# A helical minibinder against a Bacillota HEPN domain protein

The surface covered by this binder consisted of two helical stretches and the loop between them, on a HEPN domain-containing protein from Bacillota. The helices offered mostly polar and charged side chains, while the loop offered hydrophobic ones and accessible backbone.

Target sequence: MLPENRQALMRYRLSMAKERLDSSKLLLEHASYKDSIGRSYYAMFTAVRAILALDGVDFKKHAGVISYFQREYVKTKIFDVKYSKYLSQAFQIRNNTDYADFFVVSEGEAEEQYERAQDFYKAIARYLIERNTES

Starting binder, 68 residues: MTRKEAVEQMYRSLQEFQEALQRLQNAVSEYAKESEDKEEVRRRFAPIGDVRREAFRLQNEILDLMEE

In silico complex, binder last:
């Protein structure tokens, strides 16, 4: 299915990523730090899936999505290497929360993850606007 | 020791530290199972999160050196 369906899916996923980013901010403001960290990860992850929508690919596992982004978009210098680090470290935190029933986070940690997710989201949104304008 | 070897040792040492920090987190999680006030446990040990954040920042600096 060609460009219009892919664009609709991309826009939907980008809006979902923004919603998760906004939710992370609200949770942070209400001192729900663990939940805020989770939403920051999913904002970044879903923003990457918006790119995948345009490429017409998908993966069942989170690691597959992350590996694809790193290989096709970061190693190729389309995005700064910092965004690979942001995504990897957020995924590691998410995996650790799945490992333990009780997981301690700090306000500073949650604040940094939100700031990274905001930066990440903006970079992807800018790229997607430019890519659609140039096609 | 060469510059490259020193940076690699920095990275390996940081990984060992991050693994120890995770073991500390896991021990706190076990302690919390027996706690009547889990919110107090979160407050008392919240510094683990701050340390984890700083370790990730150091990891980024070391990774930058490895790519030079």
């Amino acid at each position: 299915m060609l460009p219009e369906n892919r664009q609709a899916l991309m826009r939907y996923r980008l809006s979902m990523a923004k919603e998760r980013l906004d939710s992370s901010k609200l949770l942070l403001e209400h001192a729900s730090y663990k939940d805020s960290i989770g939403r920051s990860y999913y904002a970044m992850f879903t923003a990457v899936r918006a790119i995948l929508a345009l490429d017409g690919v998908d993966f069942k596992k989170h690691a597959g999505v992350i590996s694809y982004f790193q290989r096709e978009y970061v190693k190729t210098k389309i995005f700064d290497v910092k965004y690979s680090k942001y995504l990897s470290q957020a995924f590691q935190i998410r995996n650790n929360t799945d490992y333990a029933d009780f997981f301690v986070v700090s306000e500073g940690e949650a604040e940094e993850q939100y700031e990274r997710a905001q930066d990440f989201y903006k970079a992807i949104a800018r790229y997607l606007i430019e890519r659609n304008t140039e096609s | 020791m060469t510059r490259k070897e020193a940076v690699e040792q920095m990275y390996r040492s940081l990984q060992e530290f991050q693994e120890a920090l995770q073991r500390l987190q896991n021990a706190v999680s076990e302690y919390a199972k027996e706690s009547e006030d889990k919110e107090e446990v979160r407050r008392r040990f919240a510094p683990i999160g701050d340390v984890r954040r700083e370790a990730f920042r150091l990891q980024n600096e070391i990774l930058d050196l490895m790519e030079e």

On the target, one helical stretch ran from Lys85 to Asn96, the loop carried Phe102, Phe103, Val104 and Ser106, and the other stretch presented Gly108, Glu109 and Glu112. The binder met them with its first and second helices. Binding was never measured, and every structure and outcome here came from computational prediction.

## Mutant 1

Asp50→Ala with Leu63→Tyr, both in the binder's second helix, appeared strongly detrimental to predicted binding. Asp50 had hydrogen-bonded to target Ser106, and Leu63 had rested against target Lys85. Alanine cannot make that bond and tyrosine needs more room, so either could have been responsible. The mutant had no reliable placement on the target, and the starting design stayed.

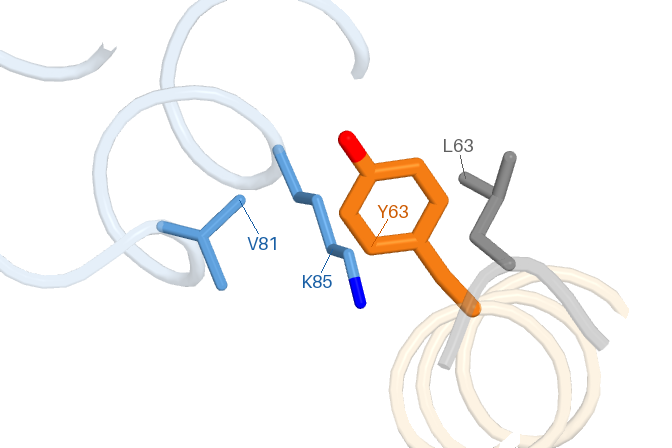
Leu63→Tyr beside target Val81 and Lys85, with the old side chain in gray, the new one in orange and target residues in blue. Throughout, dashed lines are the polar contacts of just the one model drawn; only those that persist from model to model count as bonds in the text.

## Mutant 2

The mutant combining Val28→Glu, Ala32→Gly and Lys38→Tyr had far lower predicted affinity than the best design so far. In the first helix, Ala32 had packed against target Phe102, and Val28 had grazed Phe102 and Val104. Lys38, in the second, had only brushed Phe102. Adding charge and removing a methyl group beside this hydrophobic patch may both have hurt, but no dependable pose emerged to show it.

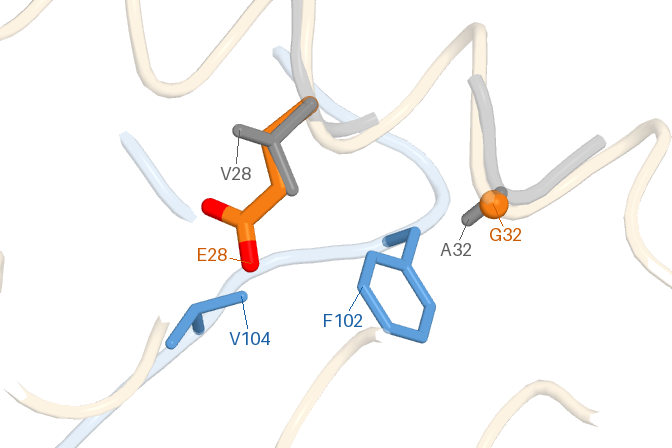
Val28→Glu and Ala32→Gly, overlaid on the earlier pose, near target Phe102 and Val104.

## Mutant 3

Owing to Gln25→Lys, in the first helix, the modelled complex weakened sharply. Gln25 had lain against target Phe103 and Val104 and hydrogen-bonded to the Val104 backbone. With lysine, the binding mode became uncertain. I suspect that a longer, charged side chain fitted poorly where a neutral amide had met the loop, especially with binder Arg52 engaging the same target residues.

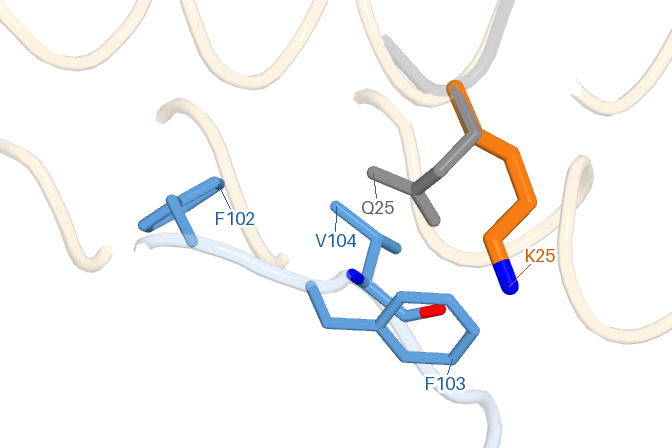
Gln25→Lys, superposed on the earlier pose, with target Phe102, Phe103 and Val104.

## Mutant 4

Gln22→Asp, Arg42→His and Gln59→Leu together looked very damaging to computed binding. Gln22, in the first helix, had packed against target Asn96 and hydrogen-bonded to it. In the second helix, Arg42 had leaned on target Phe102 and Gln59 had hydrogen-bonded to target Gln89. Aspartate and histidine shorten the reach, and leucine has no polar group, but without a credible pose I could not separate their effects.

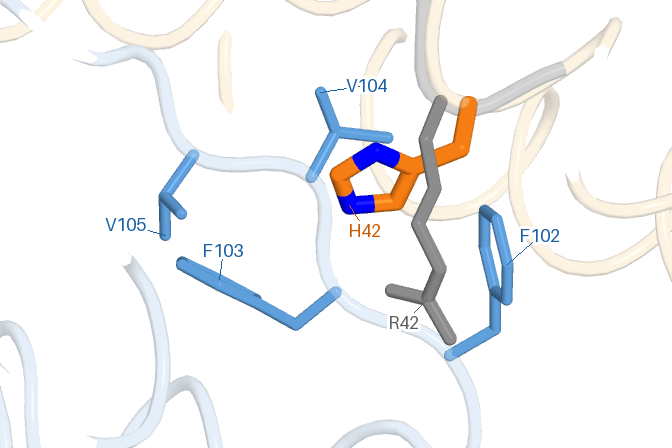
Arg42→His, placed on the earlier pose, beside target residues Phe102 through Val105.

## Mutant 5

With Ala46→Val, Arg52→Lys and Phe56→Met, all in the second helix, predicted affinity fell far below that of the best design so far. Ala46 had skimmed target Val104 and Ser106. Arg52 had packed against Phe103, bonded to the Val104 backbone and formed a salt bridge with Glu109, while Phe56 had covered Gln89, Gln92 and Ile93. Lysine keeps the charge without the branched hydrogen-bonding head, and methionine lacks a flat ring. Either loss might explain why the mutant found no settled position.

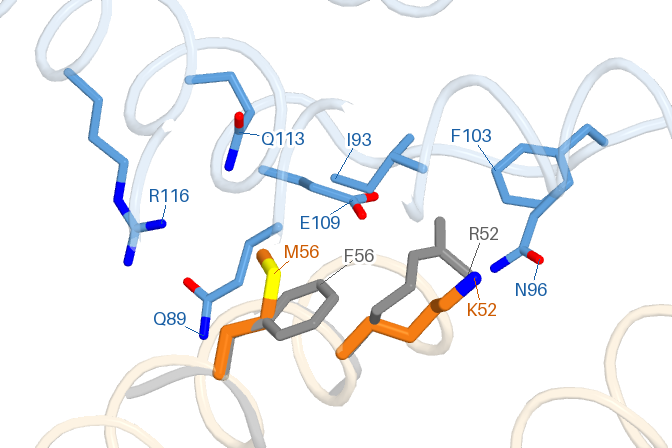
Arg52→Lys and Phe56→Met on the earlier pose, with target residues including Gln89, Ile93, Phe103 and Glu109.

## Mutant 6

As a result of Ala32→Glu and Phe56→Ser, the predicted complex became much weaker and its geometry unreliable. The first change put a carboxylate where binder Ala32 had touched the ring of target Phe102. The second removed the binder ring that had covered target Gln89, Gln92 and Ile93. Both traded nonpolar packing for a polar group, so either was a plausible cause.

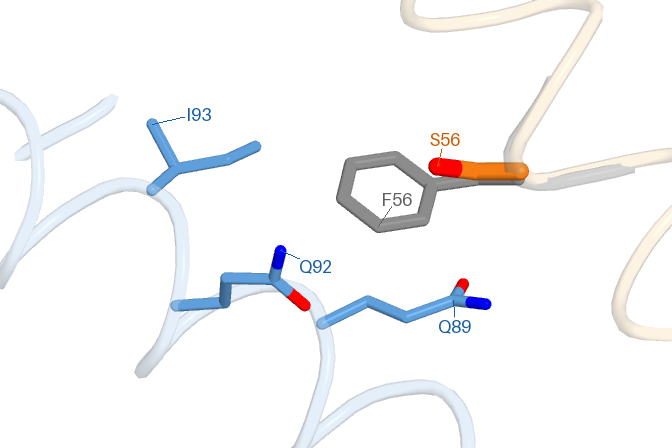
Phe56→Ser, overlaid on the earlier pose, facing target Gln89, Gln92 and Ile93.

## Mutant 7

Arg42→Ile, in the second helix, appeared detrimental to binding in the model. Isoleucine still packed against target Phe102, as arginine had. Nearby, binder Lys38 gained contact with that ring and Val41 lost it. The shorter, branched side chain may have shifted how Phe102 was cradled, although this exchange of contacts did not clearly explain the decline.

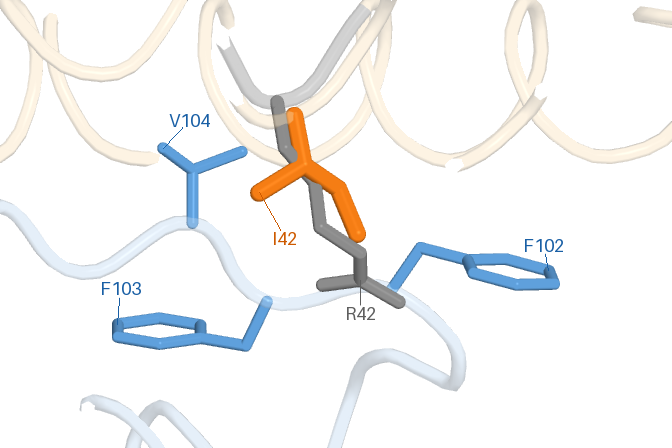
Arg42→Ile beside target Phe102, Phe103 and Val104.

## Mutant 8

The Gln25→Ala, Arg42→Val and Phe45→Leu mutant had lower predicted affinity than the best design so far, still the starting one. Ala25 lost the glutamine's hold on the target loop. Val42 left Phe102 and merely grazed Phe103 and Val104, while Leu45, also in the second helix, brushed Val104 as phenylalanine had.

The surrounding binder residues rearranged. Val28 picked up Val104, and Lys33 and Lys38 packed against Phe102 in place of Ser29 and Val41. These contacts apparently did not make up for the losses.

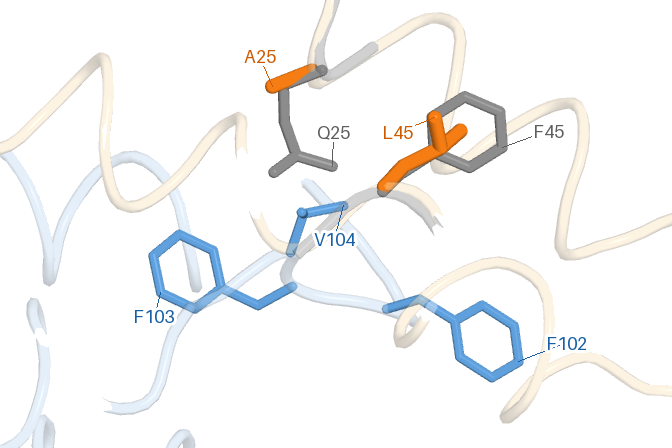
Gln25→Ala and Phe45→Leu near target Phe102, Phe103 and Val104.

## Mutant 9

Owing to Asn60→Ser, late in the second helix, the modelled complex strengthened, and this became the best design so far. Asn60 had hydrogen-bonded to target Gln89 and met Lys85 through packing and a backbone hydrogen bond. Serine kept only the Gln89 bond, while binder Lys38 gained packing against target Phe102. A smaller polar residue may have let the helix settle more comfortably, though the contacts alone did not account for the gain.

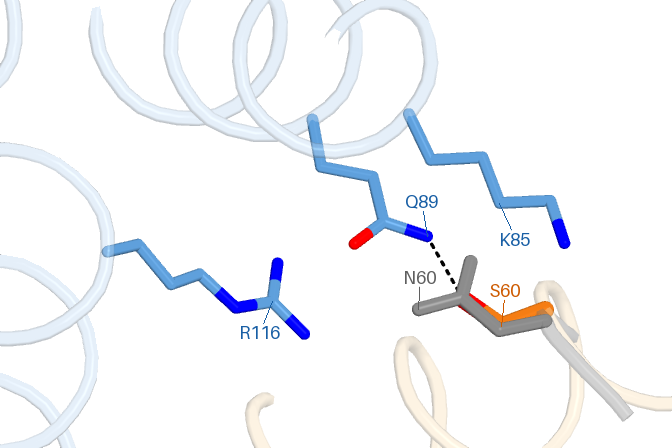
Asn60→Ser with target Lys85, Gln89 and Arg116.

## Mutant 10

Arg42→Phe, made on the Ser60 design, appeared severely detrimental to predicted binding. Arginine had packed against target Phe102, so an aromatic partner might have seemed suitable, yet the mutant could not be placed with confidence. Taken with the isoleucine result, this suggested that the position needed arginine's flexible reach or its charge more than added hydrophobicity.

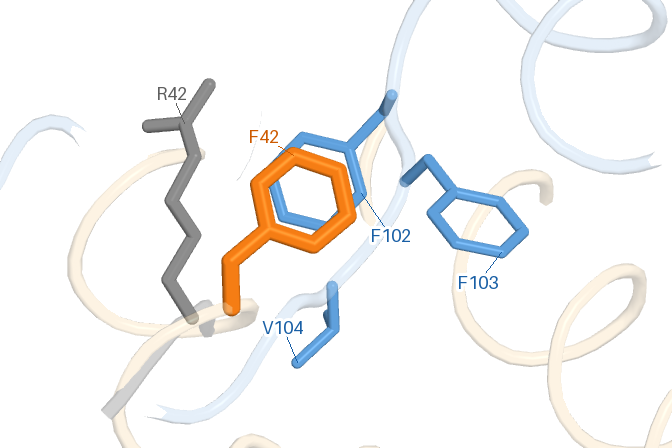
Arg42→Phe, superposed on the earlier pose, near target Phe102, Phe103 and Val104.

## Mutant 11

For Lys38→Met with Phe56→Thr, computed affinity was far lower than for the best design so far, and the pose was uncertain. Both lay in the second helix, where Lys38 had packed against target Phe102 and Phe56 against Gln89, Gln92 and Ile93. Methionine preserves much of lysine's aliphatic length, whereas threonine cannot span what a phenyl ring covers. I therefore suspected position 56, though neither change was tested alone.

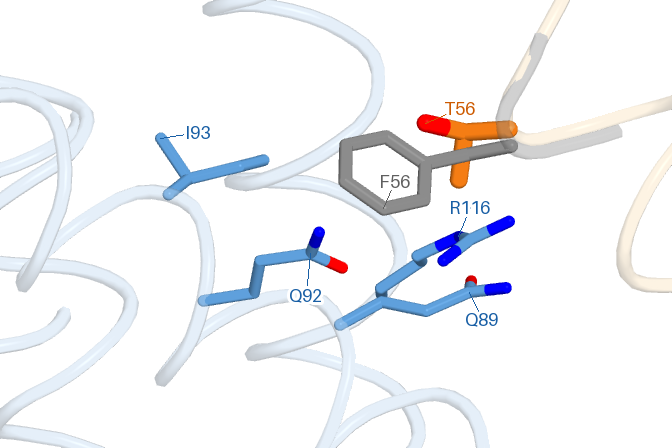
Phe56→Thr with target Gln89, Gln92, Ile93 and Arg116.

## Mutant 12

With Gln25→Asn, the predicted complex weakened, and the Ser60 design remained the best so far. Asparagine kept the Phe103 packing and the Val104 backbone bond, and added a bond to the Phe102 backbone, but it no longer packed against Val104. Binder Arg42 also gained a bond to the target's Phe103 backbone. The extra hydrogen bonds brought no net benefit here, perhaps because the shorter amide gave up nonpolar contact.

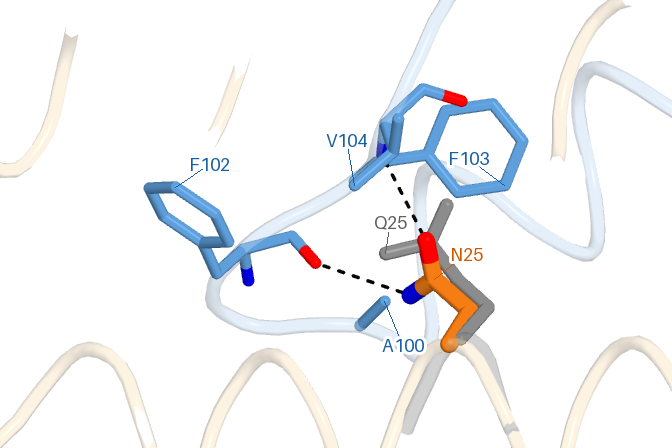
Gln25→Asn beside target Ala100, Phe102, Phe103 and Val104.

## Mutant 13

Arg42→Asp with Asp64→Tyr, at opposite ends of the second helix, looked highly unfavorable for modelled binding. The first put a short acid where arginine had packed against target Phe102. The second removed the carboxylate that had formed a salt bridge with target Lys85. No trustworthy pose remained, and either change could have been the reason.

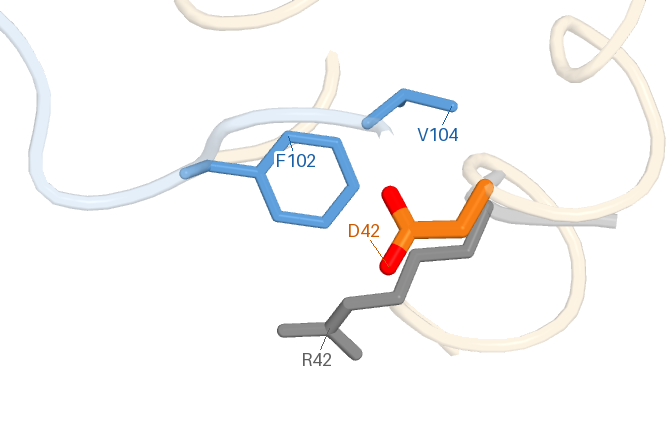
Arg42→Asp, placed on the earlier pose, near target Phe102 and Val104.

## Mutant 14

The mutant carrying Gln22→Ala, Arg42→Phe and Ser60→Trp had much lower predicted affinity than the best design so far, with no well-defined binding mode. Alanine removed the amide that had bonded to target Asn96, and tryptophan put great bulk where serine had bonded to target Gln89. Since Arg42→Phe had already caused a large drop alone, this said little about the other two changes.

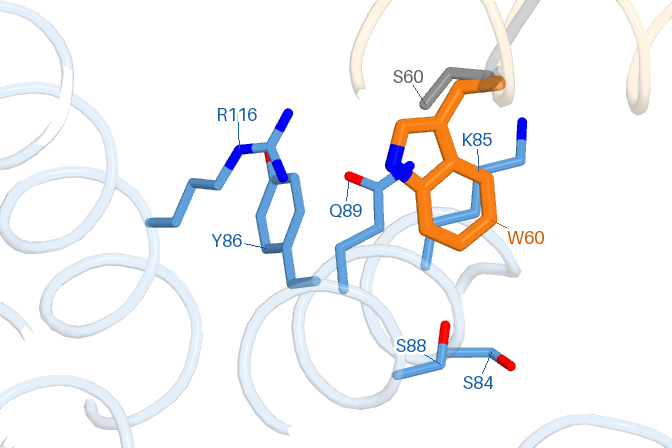
Ser60→Trp on the earlier pose, among target residues including Lys85, Ser88, Gln89 and Arg116.

## Mutant 15

Because of Phe45→Pro and Ala46→Arg, the computed complex weakened greatly and lost any dependable pose. These second-helix neighbors had made only glancing contacts, Phe45 with target Val104 and Ala46 with Val104 and Ser106. Proline may have distorted the helix, or arginine may have crowded the target loop.

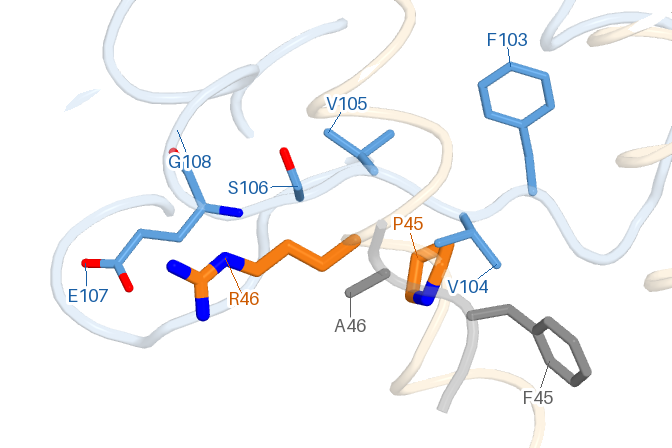
Phe45→Pro and Ala46→Arg, overlaid on the earlier pose, along target residues Phe103 through Gly108.

## Mutant 16

Gln18→Met, Gln22→Leu and Ser29→Gly, all in the first helix, appeared beneficial to predicted binding and were carried forward with Ser60. Met18 just reached target Gln92, where glutamine had made no lasting contact. Leu22 kept the packing against Asn96 without the hydrogen bond. Gly29 only brushed Phe102, giving up serine's packing and its bond to that residue's backbone, and binder Lys38 also let go of Phe102. Nonpolar side chains at 18 and 22 may have been cheaper to bury, but the contacts did not explain the gain, and no change could be credited alone.

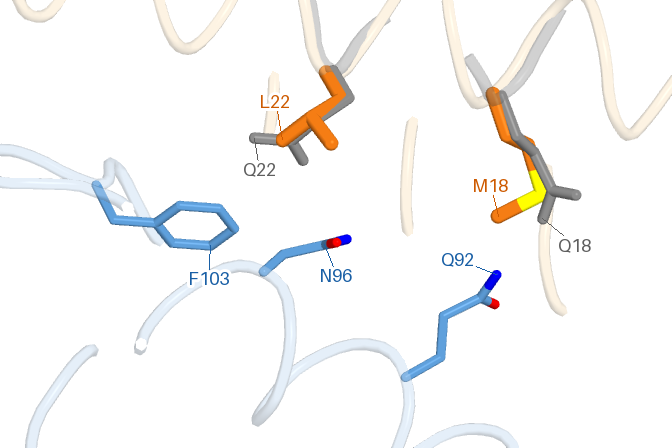
Gln18→Met and Gln22→Leu with target Gln92, Asn96 and Phe103.

## Mutant 17

The mutant adding Gln25→Asn and Asp50→Glu had higher predicted affinity than the best design so far, and both changes were kept. Asn25 again bonded to the backbone of target Phe102 and Val104 and packed against Phe103, without glutamine's Val104 packing. The longer Glu50 retained the hydrogen bond to Ser106 and now packed against it too. Elsewhere on the binder, Leu22 reached target Phe103, Arg53 packed against Glu109, and Gln59 bonded to Gln92.

Asn25 alone had been unfavorable in mutant 12. The gain could therefore have come from Glu50, from a better fit of asparagine in the altered first helix, or from both.

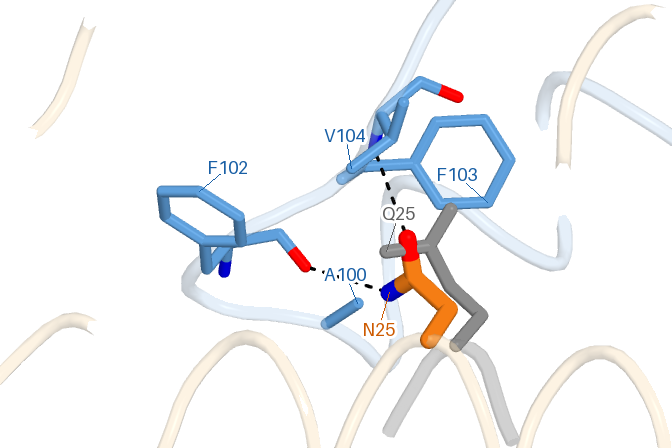
Gln25→Asn against target Ala100, Phe102, Phe103 and Val104.

## The final design and what this target favors

Mutant 17 was the best design overall, with a confidently modelled interface and far better predicted binding than the start. It carried Gln18→Met, Gln22→Leu, Gln25→Asn, Ser29→Gly, Asp50→Glu and Asn60→Ser.

Final sequence: MTRKEAVEQMYRSLQEFMEALLRLNNAVGEYAKESEDKEEVRRRFAPIGEVRREAFRLQSEILDLMEE

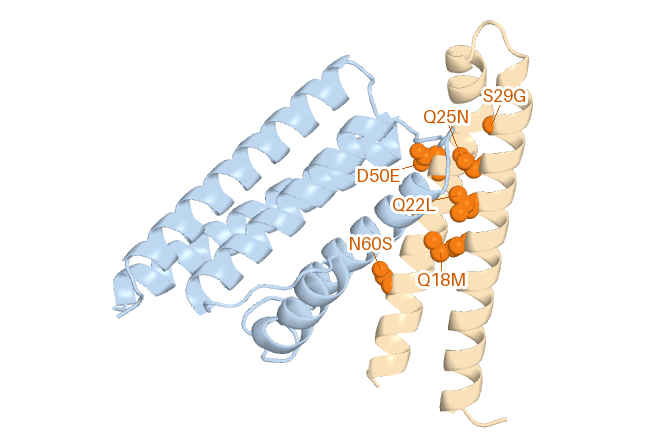
The whole final complex, with the target in pale blue, the binder in pale orange and side chains differing from the start as orange spheres.

At the target loop, the predictions favored packing around Phe102 from binder Ala32, Val41 and Arg42, and a neutral amide at 25 to bond to the backbone. Whether asparagine or glutamine served better may have depended on the other changes. Binder Leu22 supplied nonpolar contact with Asn96 and Phe103, while a small Ala46 and an acidic Glu50 met Ser106.

On the target helices, the favored design matched Glu109 and Glu112 with binder Arg52 and Arg53, and Lys85 with Leu63 and Asp64. It kept the Phe56 ring across Gln89, Gln92 and Ile93, with polar Gln59 and a small Ser60 bonding to Gln89. In this design Ser60 also met Lys85, as the original asparagine had.

The clearest things to avoid, each predicted to weaken binding on its own, were lysine at 25 and isoleucine or phenylalanine at 42. The predictions also argued against replacing Phe56 or Ala32, adding bulk at 46 or putting proline in the second helix, though that evidence came only from combined changes.